The target is a bacterial regulatory protein of the LuxR family from Lipacirellulaceae, possibly a single domain of it.

Target sequence: MPLDSSSQASLAESYVLIVSADGTCVLHPRVPEYVGQKPWEWCTSEDSEACREAFVQACMFRKESQFITHMRYDGRIFKLSMHLYPLGEGGQVLCSYHRVFEGELTRRERHVLALIAGGADAKQTADALGISPSTVRDYIAGIKRKLHVVTQEGFTLAAHHFGLSRTPEEV

Starting minibinder, 76 residues: MLEEVKRLMEENKDVLPEGIDAVRIAIARAFVKLLKDLKRKGVSEEEIDELFIEFSSLLERFLRFVKYSYVNGRRR

Predicted starting complex, target first:
Amino acid sequence: MPLDSSSQASLAESYVLIVSADGTCVLHPRVPEYVGQKPWEWCTSEDSEACREAFVQACMFRKESQFITHMRYDGRIFKLSMHLYPLGEGGQVLCSYHRVFEGELTRRERHVLALIAGGADAKQTADALGISPSTVRDYIAGIKRKLHVVTQEGFTLAAHHFGLSRTPEEV
Amino acid sequence: MLEEVKRLMEENKDVLPEGIDAVRIAIARAFVKLLKDLKRKGVSEEEIDELFIEFSSLLERFLRFVKYSYVNGRRR
Repeated sequence: MPLDSSSQASLAESYVLIVSADGTCVLHPRVPEYVGQKPWEWCTSEDSEACREAFVQACMFRKESQFITHMRYDGRIFKLSMHLYPLGEGGQVLCSYHRVFEGELTRRERHVLALIAGGADAKQTADALGISPSTVRDYIAGIKRKLHVVTQEGFTLAAHHFGLSRTPEEV
Repeated sequence: MLEEVKRLMEENKDVLPEGIDAVRIAIARAFVKLLKDLKRKGVSEEEIDELFIEFSSLLERFLRFVKYSYVNGRRR
């Protein structure tokens, strides 16, 4: 039973963790299984070395950094904006990240996303757009596939990324 | 102990969507400053861990709140 669906969606979208001086995750409130792992091990093969170097710079040389990387989560690859904040003596680092969305949405997909992110259901969205609820559900399925979102929070984050929640009435 | 973090959250509860990421970063920086101060004062690692768990919960709830408030409040 997916009791923590909203927590899992938040983990995929944005989260914080602490690593020790050697880059080992020492605190991960949402996923205890990640304790003992190194965050660059979550990266794709292409990004792993650069990610590791950023962690080494933060842990060993106290360099705050911000970089883009790709990580595997729940069988999928997500583009993340990673921020590393050295915590001073002891070499610990606070890692904060959020998901960056890639790809393009059509004008209609953007409008559907804005309405769904705003809390509209398929019928309300269909009424607003002058199309059938069945067609809206098809758009939602396509948006889910393109953006790998499944929750209301995920739709909200995606809408923010595309700038839609700023001016949803104008779309 | 998290008063500055909570103050920033309260001050920014009406943040517009384009400002959420900047507010998230400011809140994280405030927490990092607190952690550095507590570590310098010799606060135990156990107390630091408990504080981080509390912070992570507050941050998650805050980010959800501002996202939902904007989405629901677009009726404003």

All structures and effects on binding below are presumably sensible estimates from structure prediction, and none was measured.

Round 1 tried p.Arg29Lys + p.Glu60Ser on the starting design, the first reference, and the pair was predicted to bind more weakly. Binder Arg29, on helix 2, had formed a salt bridge with target Glu64 and rested against target Tyr85, while binder Glu60, on helix 3, had paired with target Arg30. The variant could not be placed reliably, so its contacts were unknown and neither swap could be singled out.

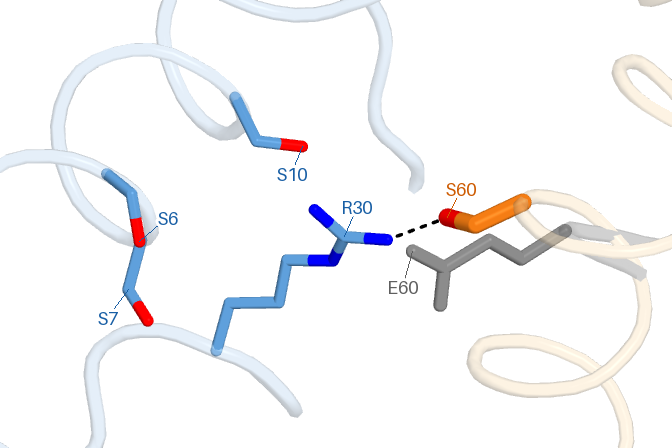
The p.Glu60Ser swap near target Ser6, Ser7, Ser10 and Arg30, with the old side chain in gray, the new one in orange and target residues in blue. Throughout, dashed lines are the polar contacts of just the one model drawn; the text follows the consensus of the predictions, so the two can differ.

Round 2 made p.Leu63Glu, which was predicted to bind much more tightly. The leucine, on helix 3, had no consistent partner, whereas the glutamate lay against target Ser14 and hydrogen-bonded to it. A carboxylate presumably suited this polar loop better than a hydrocarbon did. Binder Pro17, Phe55 and Tyr70 also picked up contacts with target Gly163, Val16 and His160, respectively, although binder Arg24 lost its hydrogen bond to target Ser96. This design became the reference.

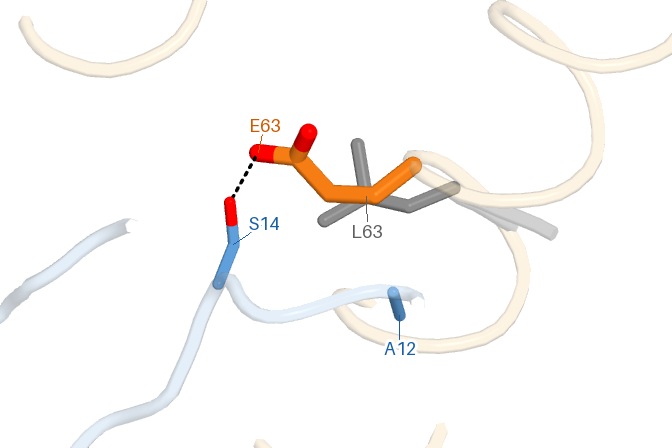
The p.Leu63Glu swap beside target Ala12 and Ser14.

In round 3, p.Val66His was computed to be strongly unfavorable and was dropped. Both side chains only grazed target His160, so the damage appeared elsewhere. Binder Glu63 lost its hydrogen bond to target Ser14, and binder Phe55 and Tyr70 came away from target Val16 and His160. A new contact between binder Pro17 and target Ser165 did not compensate. The larger ring may have disturbed how helix 3 sat.

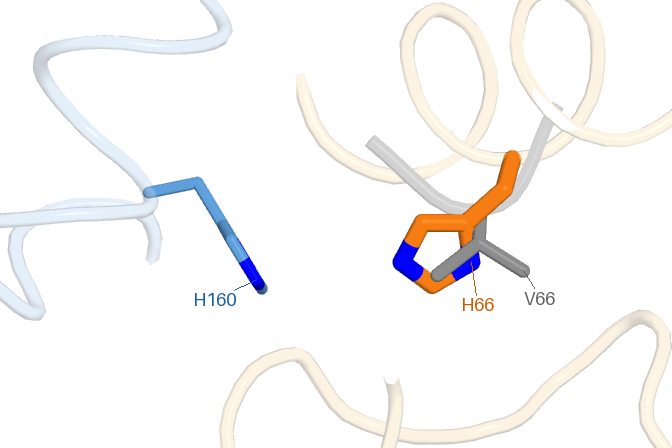
The p.Val66His swap next to target His160.

Round 4 tested p.Ala28Asp, and predicted binding was far weaker. The alanine, in the middle of helix 2, had sat against target Tyr85, but the aspartate found no stable partner. The binder shifted, its Pro17 and Ile20 left target Gly163 and His160, and its Arg24 lost the hydrogen bond to target His98. A charge at a close-packed site is costly unless hydrogen bonds repay the loss of water, which probably did not happen in this pose.

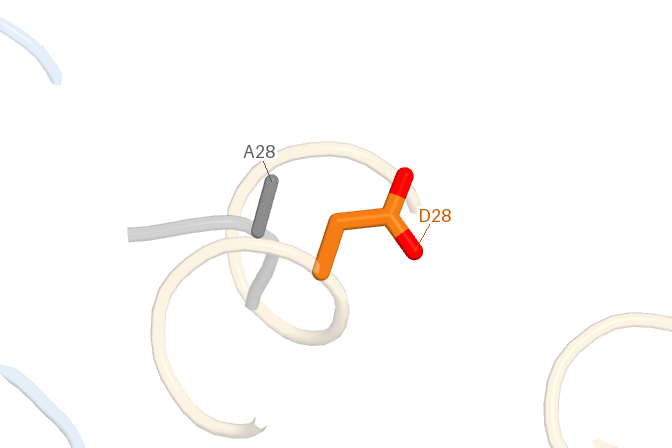
The p.Ala28Asp swap, with the old binder laid onto the new pose and no target residue near enough to draw.

With p.Ser56Asp in round 5, predicted binding was essentially unchanged. The serine, on helix 3, had touched target Pro29. The aspartate kept that contact, reached target Val16 and formed a salt bridge with target Arg30. Since binder Glu60 already paired with that arginine, another acid may have had little to add. The reference was kept.

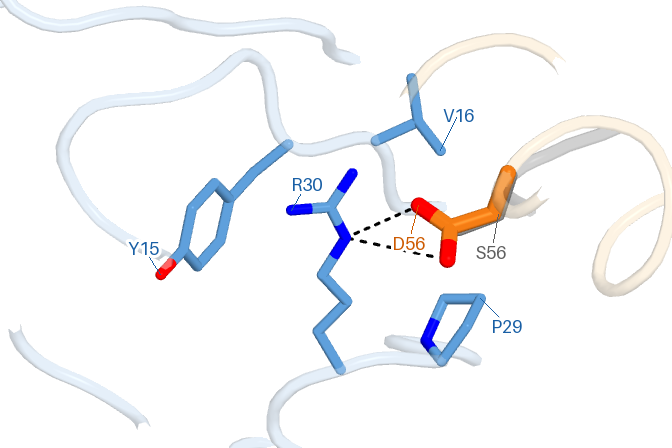
The p.Ser56Asp swap among target Tyr15, Val16, Pro29 and Arg30.

Round 6 combined p.Arg24Met + p.Tyr68Phe, which was computed to be highly unfavorable and gave no trustworthy pose. In the reference, binder Arg24 lay against target His98 and hydrogen-bonded to it and to target Ser14, something methionine could not reproduce. Binder Tyr68 rested on target Glu153 and Thr156, and phenylalanine kept its ring without the hydroxyl. Losing the arginine was the more drastic chemical change, but the swaps were never separated.

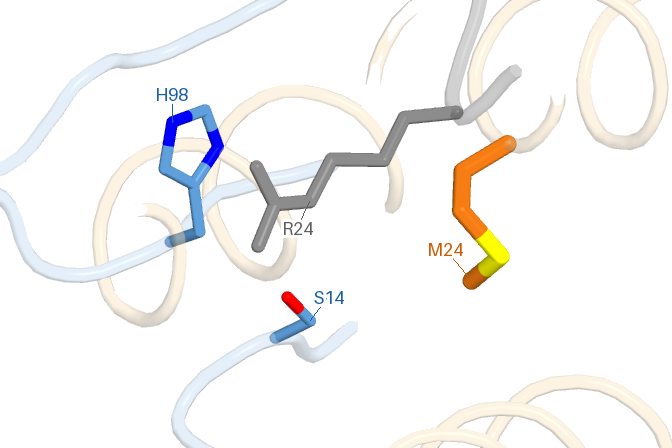
The p.Arg24Met swap near target Ser14 and His98, with the variant laid onto the earlier design's pose.

For p.Ile20Ser, in round 7, the prediction was much weaker binding. The isoleucine, near the start of helix 2, had leaned on target His160, while the serine held no lasting contact. The pose moved, separating binder Pro17, Ile53 and Phe55 from target Gly163, Pro29 and Val16. Nonpolar bulk here apparently helped seat both helices.

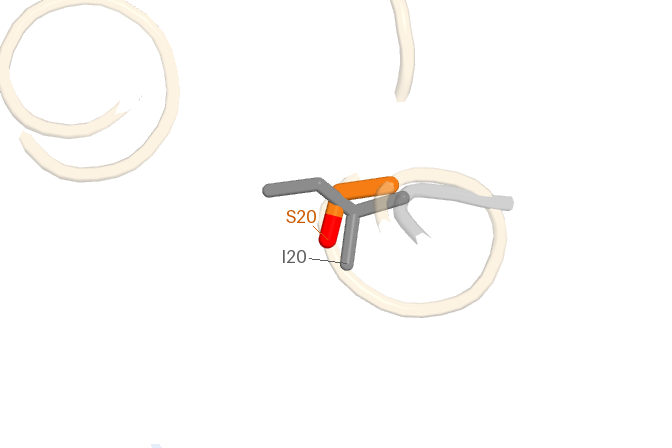
The p.Ile20Ser swap, with the old binder laid onto the new pose and no target residue within drawing range.

Round 8 brought p.Lys67Tyr + p.Tyr70Val, predicted to bind far more weakly. Both sites lay toward the end of helix 3. Binder Lys67 had rested on target Leu157 and His160, and binder Tyr70 had spread across target His160, Gly163, Leu164 and Ser165, hydrogen-bonding to the Gly163 backbone. No dependable complex emerged. A rigid ring at 67 might have crowded the target helix, and valine at 70 lacked tyrosine's reach and hydroxyl, so either could have contributed.

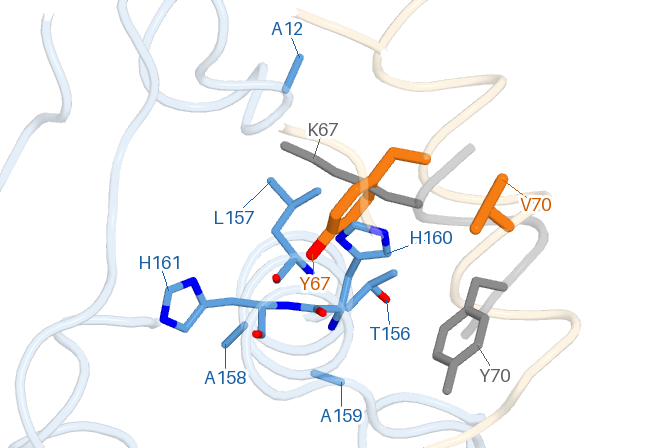
The p.Lys67Tyr + p.Tyr70Val swaps near target Ala12 and Thr156 through His161, with the variant laid onto the earlier design's pose.

In round 9, p.Ala28Asp + p.Ser56Asp was computed to be very unfavorable. The original binder residues had touched target Tyr85 and Pro29, respectively, and the variant's placement was too uncertain to read new contacts. Given how each swap had behaved alone, Asp28 was the likelier cause, and Asp56 did not rescue it.

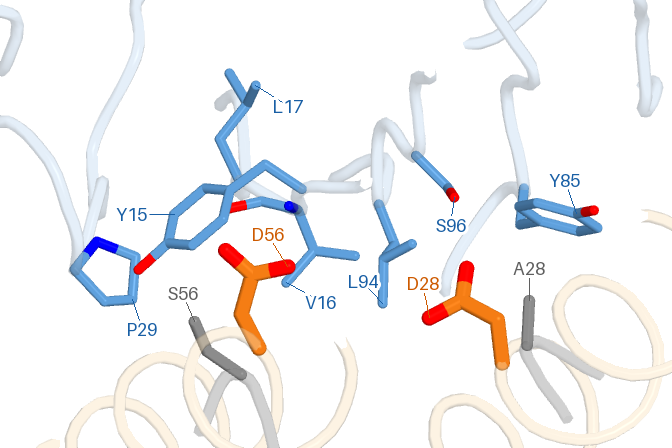
The p.Ala28Asp + p.Ser56Asp swaps near target Val16, Pro29, Tyr85 and Ser96, with the variant laid onto the earlier design's pose.

Round 10 introduced p.Arg29His, and the design was predicted to bind much more weakly. The histidine merely brushed target Glu64, replacing neither the arginine's salt bridge nor its contact with target Tyr85. Binder Asp21, Ile25 and Phe55 also lost their holds on target His98, His83 and Val16. Being shorter and mostly uncharged, histidine was probably a poor partner for the glutamate.

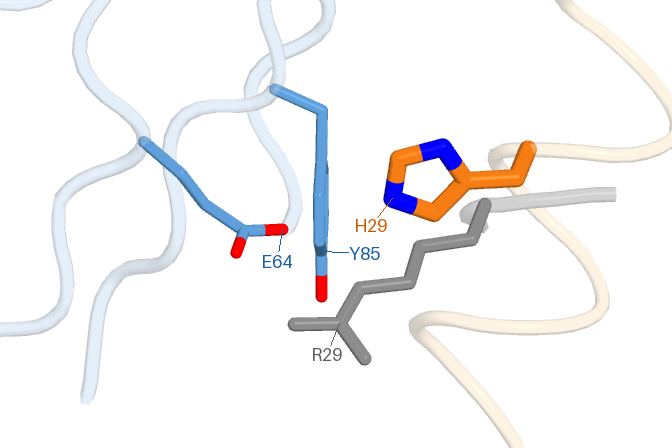
The p.Arg29His swap beside target Glu64 and Tyr85.

The swap in round 11, p.Tyr70Ile, was computed to be strongly unfavorable, with no credible pose. Isoleucine was still hydrophobic, but it offered neither a flat ring to cover target His160 and the following loop nor a hydroxyl for the backbone of target Gly163. This suggested that losing the tyrosine could have been enough to explain round 8.

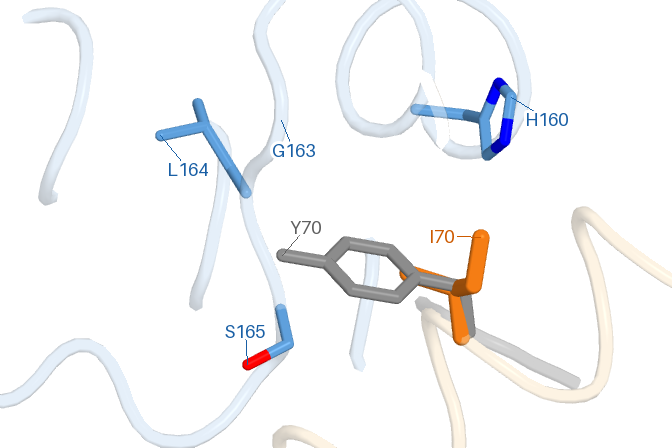
The p.Tyr70Ile swap near target His160, Gly163, Leu164 and Ser165, with the variant laid onto the earlier design's pose.

Round 12 made p.Leu59Gly, for which far weaker binding was predicted. The leucine had only skimmed target Val16, so direct contact hardly explained why the variant found no reliable position. Glycine destabilizes helices and leaves a gap where a leucine stood, so the harm may have been to helix 3 itself.

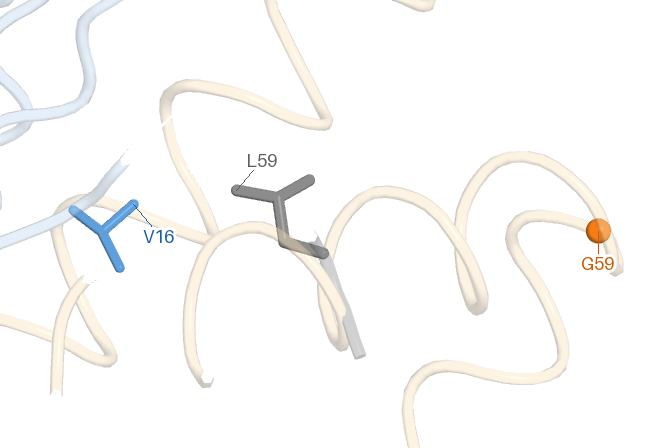
The p.Leu59Gly swap near target Val16, with the variant laid onto the earlier design's pose.

Round 13 paired p.Leu16Lys + p.Ala28Asp and was computed to be roughly neutral. Binder position 16, in the loop before helix 2, had no regular target contact with either side chain. This time Asp28 stayed against target Tyr85 and hydrogen-bonded to it and to target Ser96, while binder Asp21 lost its bond to target His98. Those polar partners plausibly offset the cost of the charge. The contacts did not reveal why Lys16 made this difference from round 4, and neither swap was carried forward.

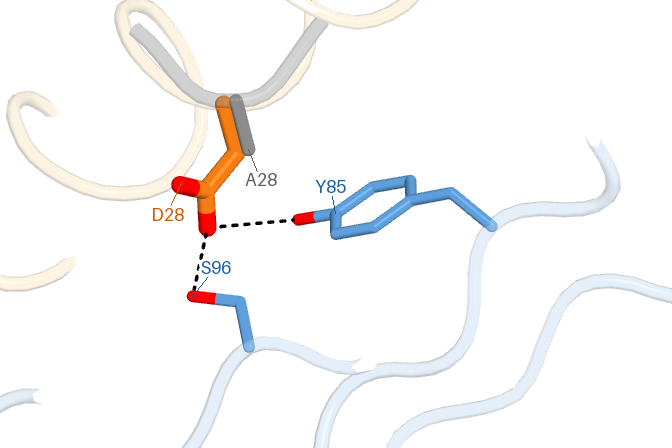
The p.Ala28Asp swap beside target Tyr85 and Ser96.

In round 14, p.Asp21Ser left predicted binding about the same. The aspartate, on helix 2, had hydrogen-bonded to target His98, which the serine scarcely reached. Binder Ser56 and Glu63 also sat less closely against target Pro29 and Ser14. The aspartate's bond seemed dispensable, perhaps because binder Arg24 still engaged the same histidine. The reference stayed in place.

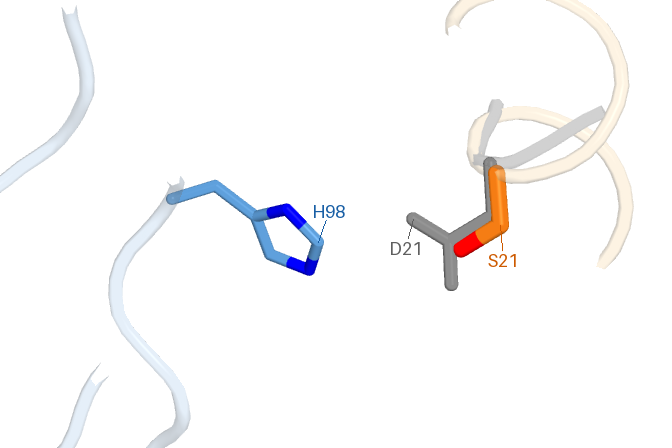
The p.Asp21Ser swap next to target His98.

Round 15 tried p.Pro17Val, which was predicted to bind far more weakly and could not be positioned with confidence. The proline had nestled against target His160 and Gly163 at the start of helix 2. Valine is similar in size but does not lock the backbone, so the ring's shape and rigidity probably mattered more than its hydrophobicity.

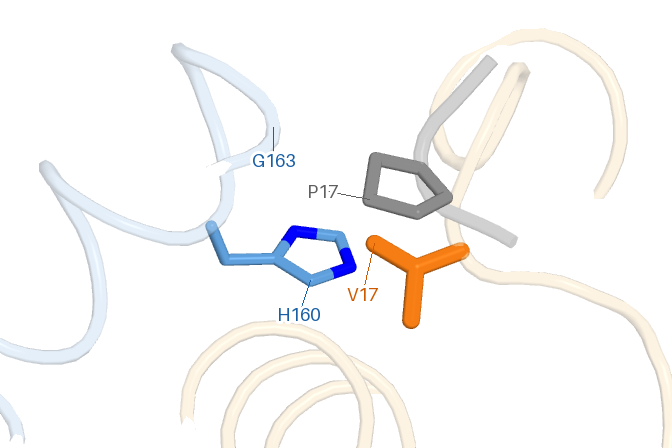
The p.Pro17Val swap near target His160 and Gly163, with the variant laid onto the earlier design's pose.

In round 16, p.Pro17Lys + p.Glu60Gln was computed to be highly unfavorable, and the pose was unresolved. Lysine put a long, charged chain where the proline had met target His160 and Gly163, and glutamine removed the charge that had paired with target Arg30. After round 15, the loss of proline looked like a sufficient explanation, leaving the effect of Gln60 unknown.

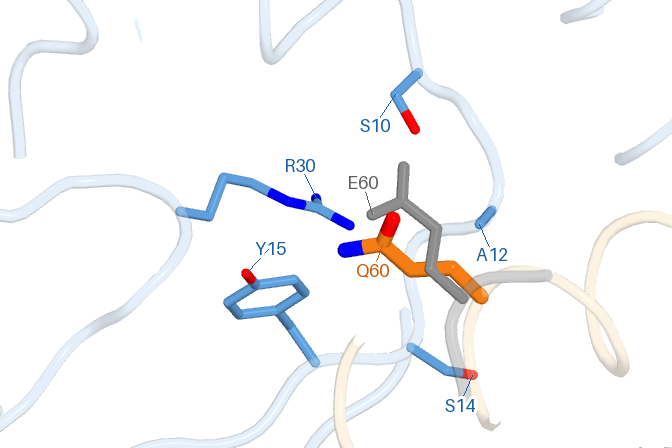
The p.Glu60Gln swap near target Ser10, Ala12, Ser14, Tyr15 and Arg30, with the variant laid onto the earlier design's pose.

Round 17 tested p.Arg29Tyr, and much weaker binding was predicted, without a convincing pose. Tyrosine might in principle have stacked on target Tyr85, but it could not form a salt bridge with target Glu64. Taken with the histidine result, this suggested that the site needed arginine's combination of reach and positive charge.

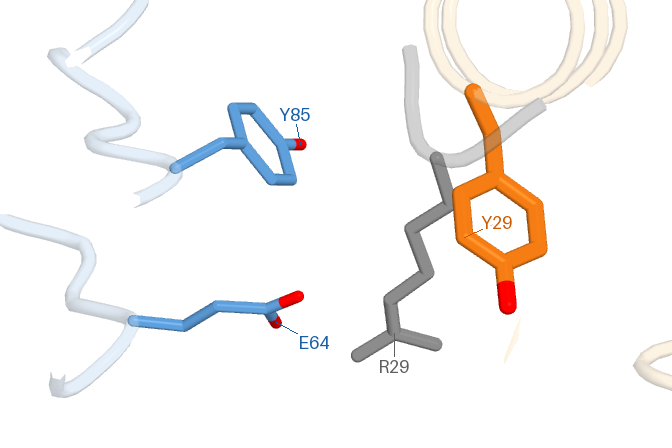
The p.Arg29Tyr swap near target Glu64 and Tyr85, with the variant laid onto the earlier design's pose.

Round 18 combined p.Glu60Ser + p.Lys67Ala, and the design was predicted to bind more tightly. Binder Ser60 traded the salt bridge with target Arg30 for a hydrogen bond to target Glu13. Binder Ala67 kept the lysine's contacts with target Leu157 and His160 and also met target Thr156. Binder Leu59 now touched target Ser14, and binder Glu63 gained a hydrogen bond to that serine's backbone. In exchange, binder Arg64 lost its salt bridge to target Glu153, though it stayed in contact, and binder Tyr70 and Val71 gave up packing against target Ser165 and Thr156.

The smaller side chains may have let helix 3 settle closer, but neither swap was tested alone. Their success did cast suspicion on Lys29 in round 1, where Ser60 had also been present. This design became the reference.

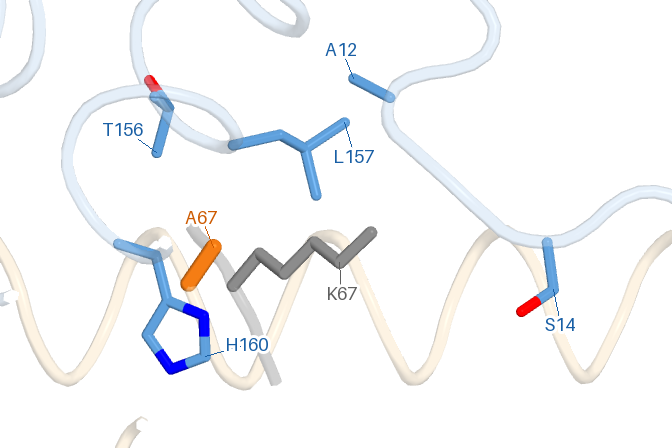
The p.Lys67Ala swap among target Ala12, Ser14, Thr156, Leu157 and His160.

That design was the best overall, carrying p.Glu60Ser + p.Leu63Glu + p.Lys67Ala. It had a confidently modelled interface and was predicted to bind much more tightly than the start.

Final sequence: MLEEVKRLMEENKDVLPEGIDAVRIAIARAFVKLLKDLKRKGVSEEEIDELFIEFSSLLSRFERFVAYSYVNGRRR

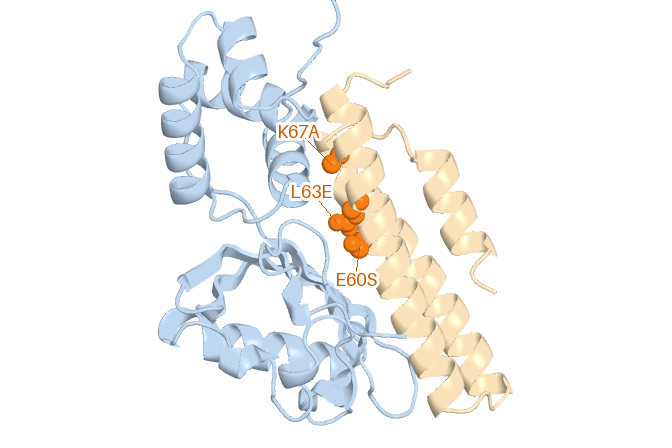
The whole final complex, with the target in pale blue, the binder in pale orange and the side chains that differ from the start as orange spheres.

Taken together, the predictions favored a nonpolar center with well-placed polar groups around it. In that center, binder Phe31, Val32, Leu35 and Phe52 covered target residues including Val16, Ile18, Tyr85, Leu87 and Leu94, although these binder positions were never varied. Around target His160 and the following loop, the predictions favored proline at binder position 17, a bulky nonpolar residue at 20 and tyrosine at 70.

Among the binder's polar positions, they favored glutamate at 63 for target Ser14, arginine at 29 for target Glu64 and probably arginine at 24 for target Ser14 and His98. Small residues at 60 and 67 were favorable as a pair, alanine was the safer choice at 28, and positions 21 and 56 tolerated the swaps tried. The changes to avoid were glycine at 59, histidine at 66, aromatic replacements for Arg29, aliphatic replacements for Tyr70, and a charge at 28 without hydrogen-bond partners. An extra salt bridge to target Arg30 brought no predicted gain.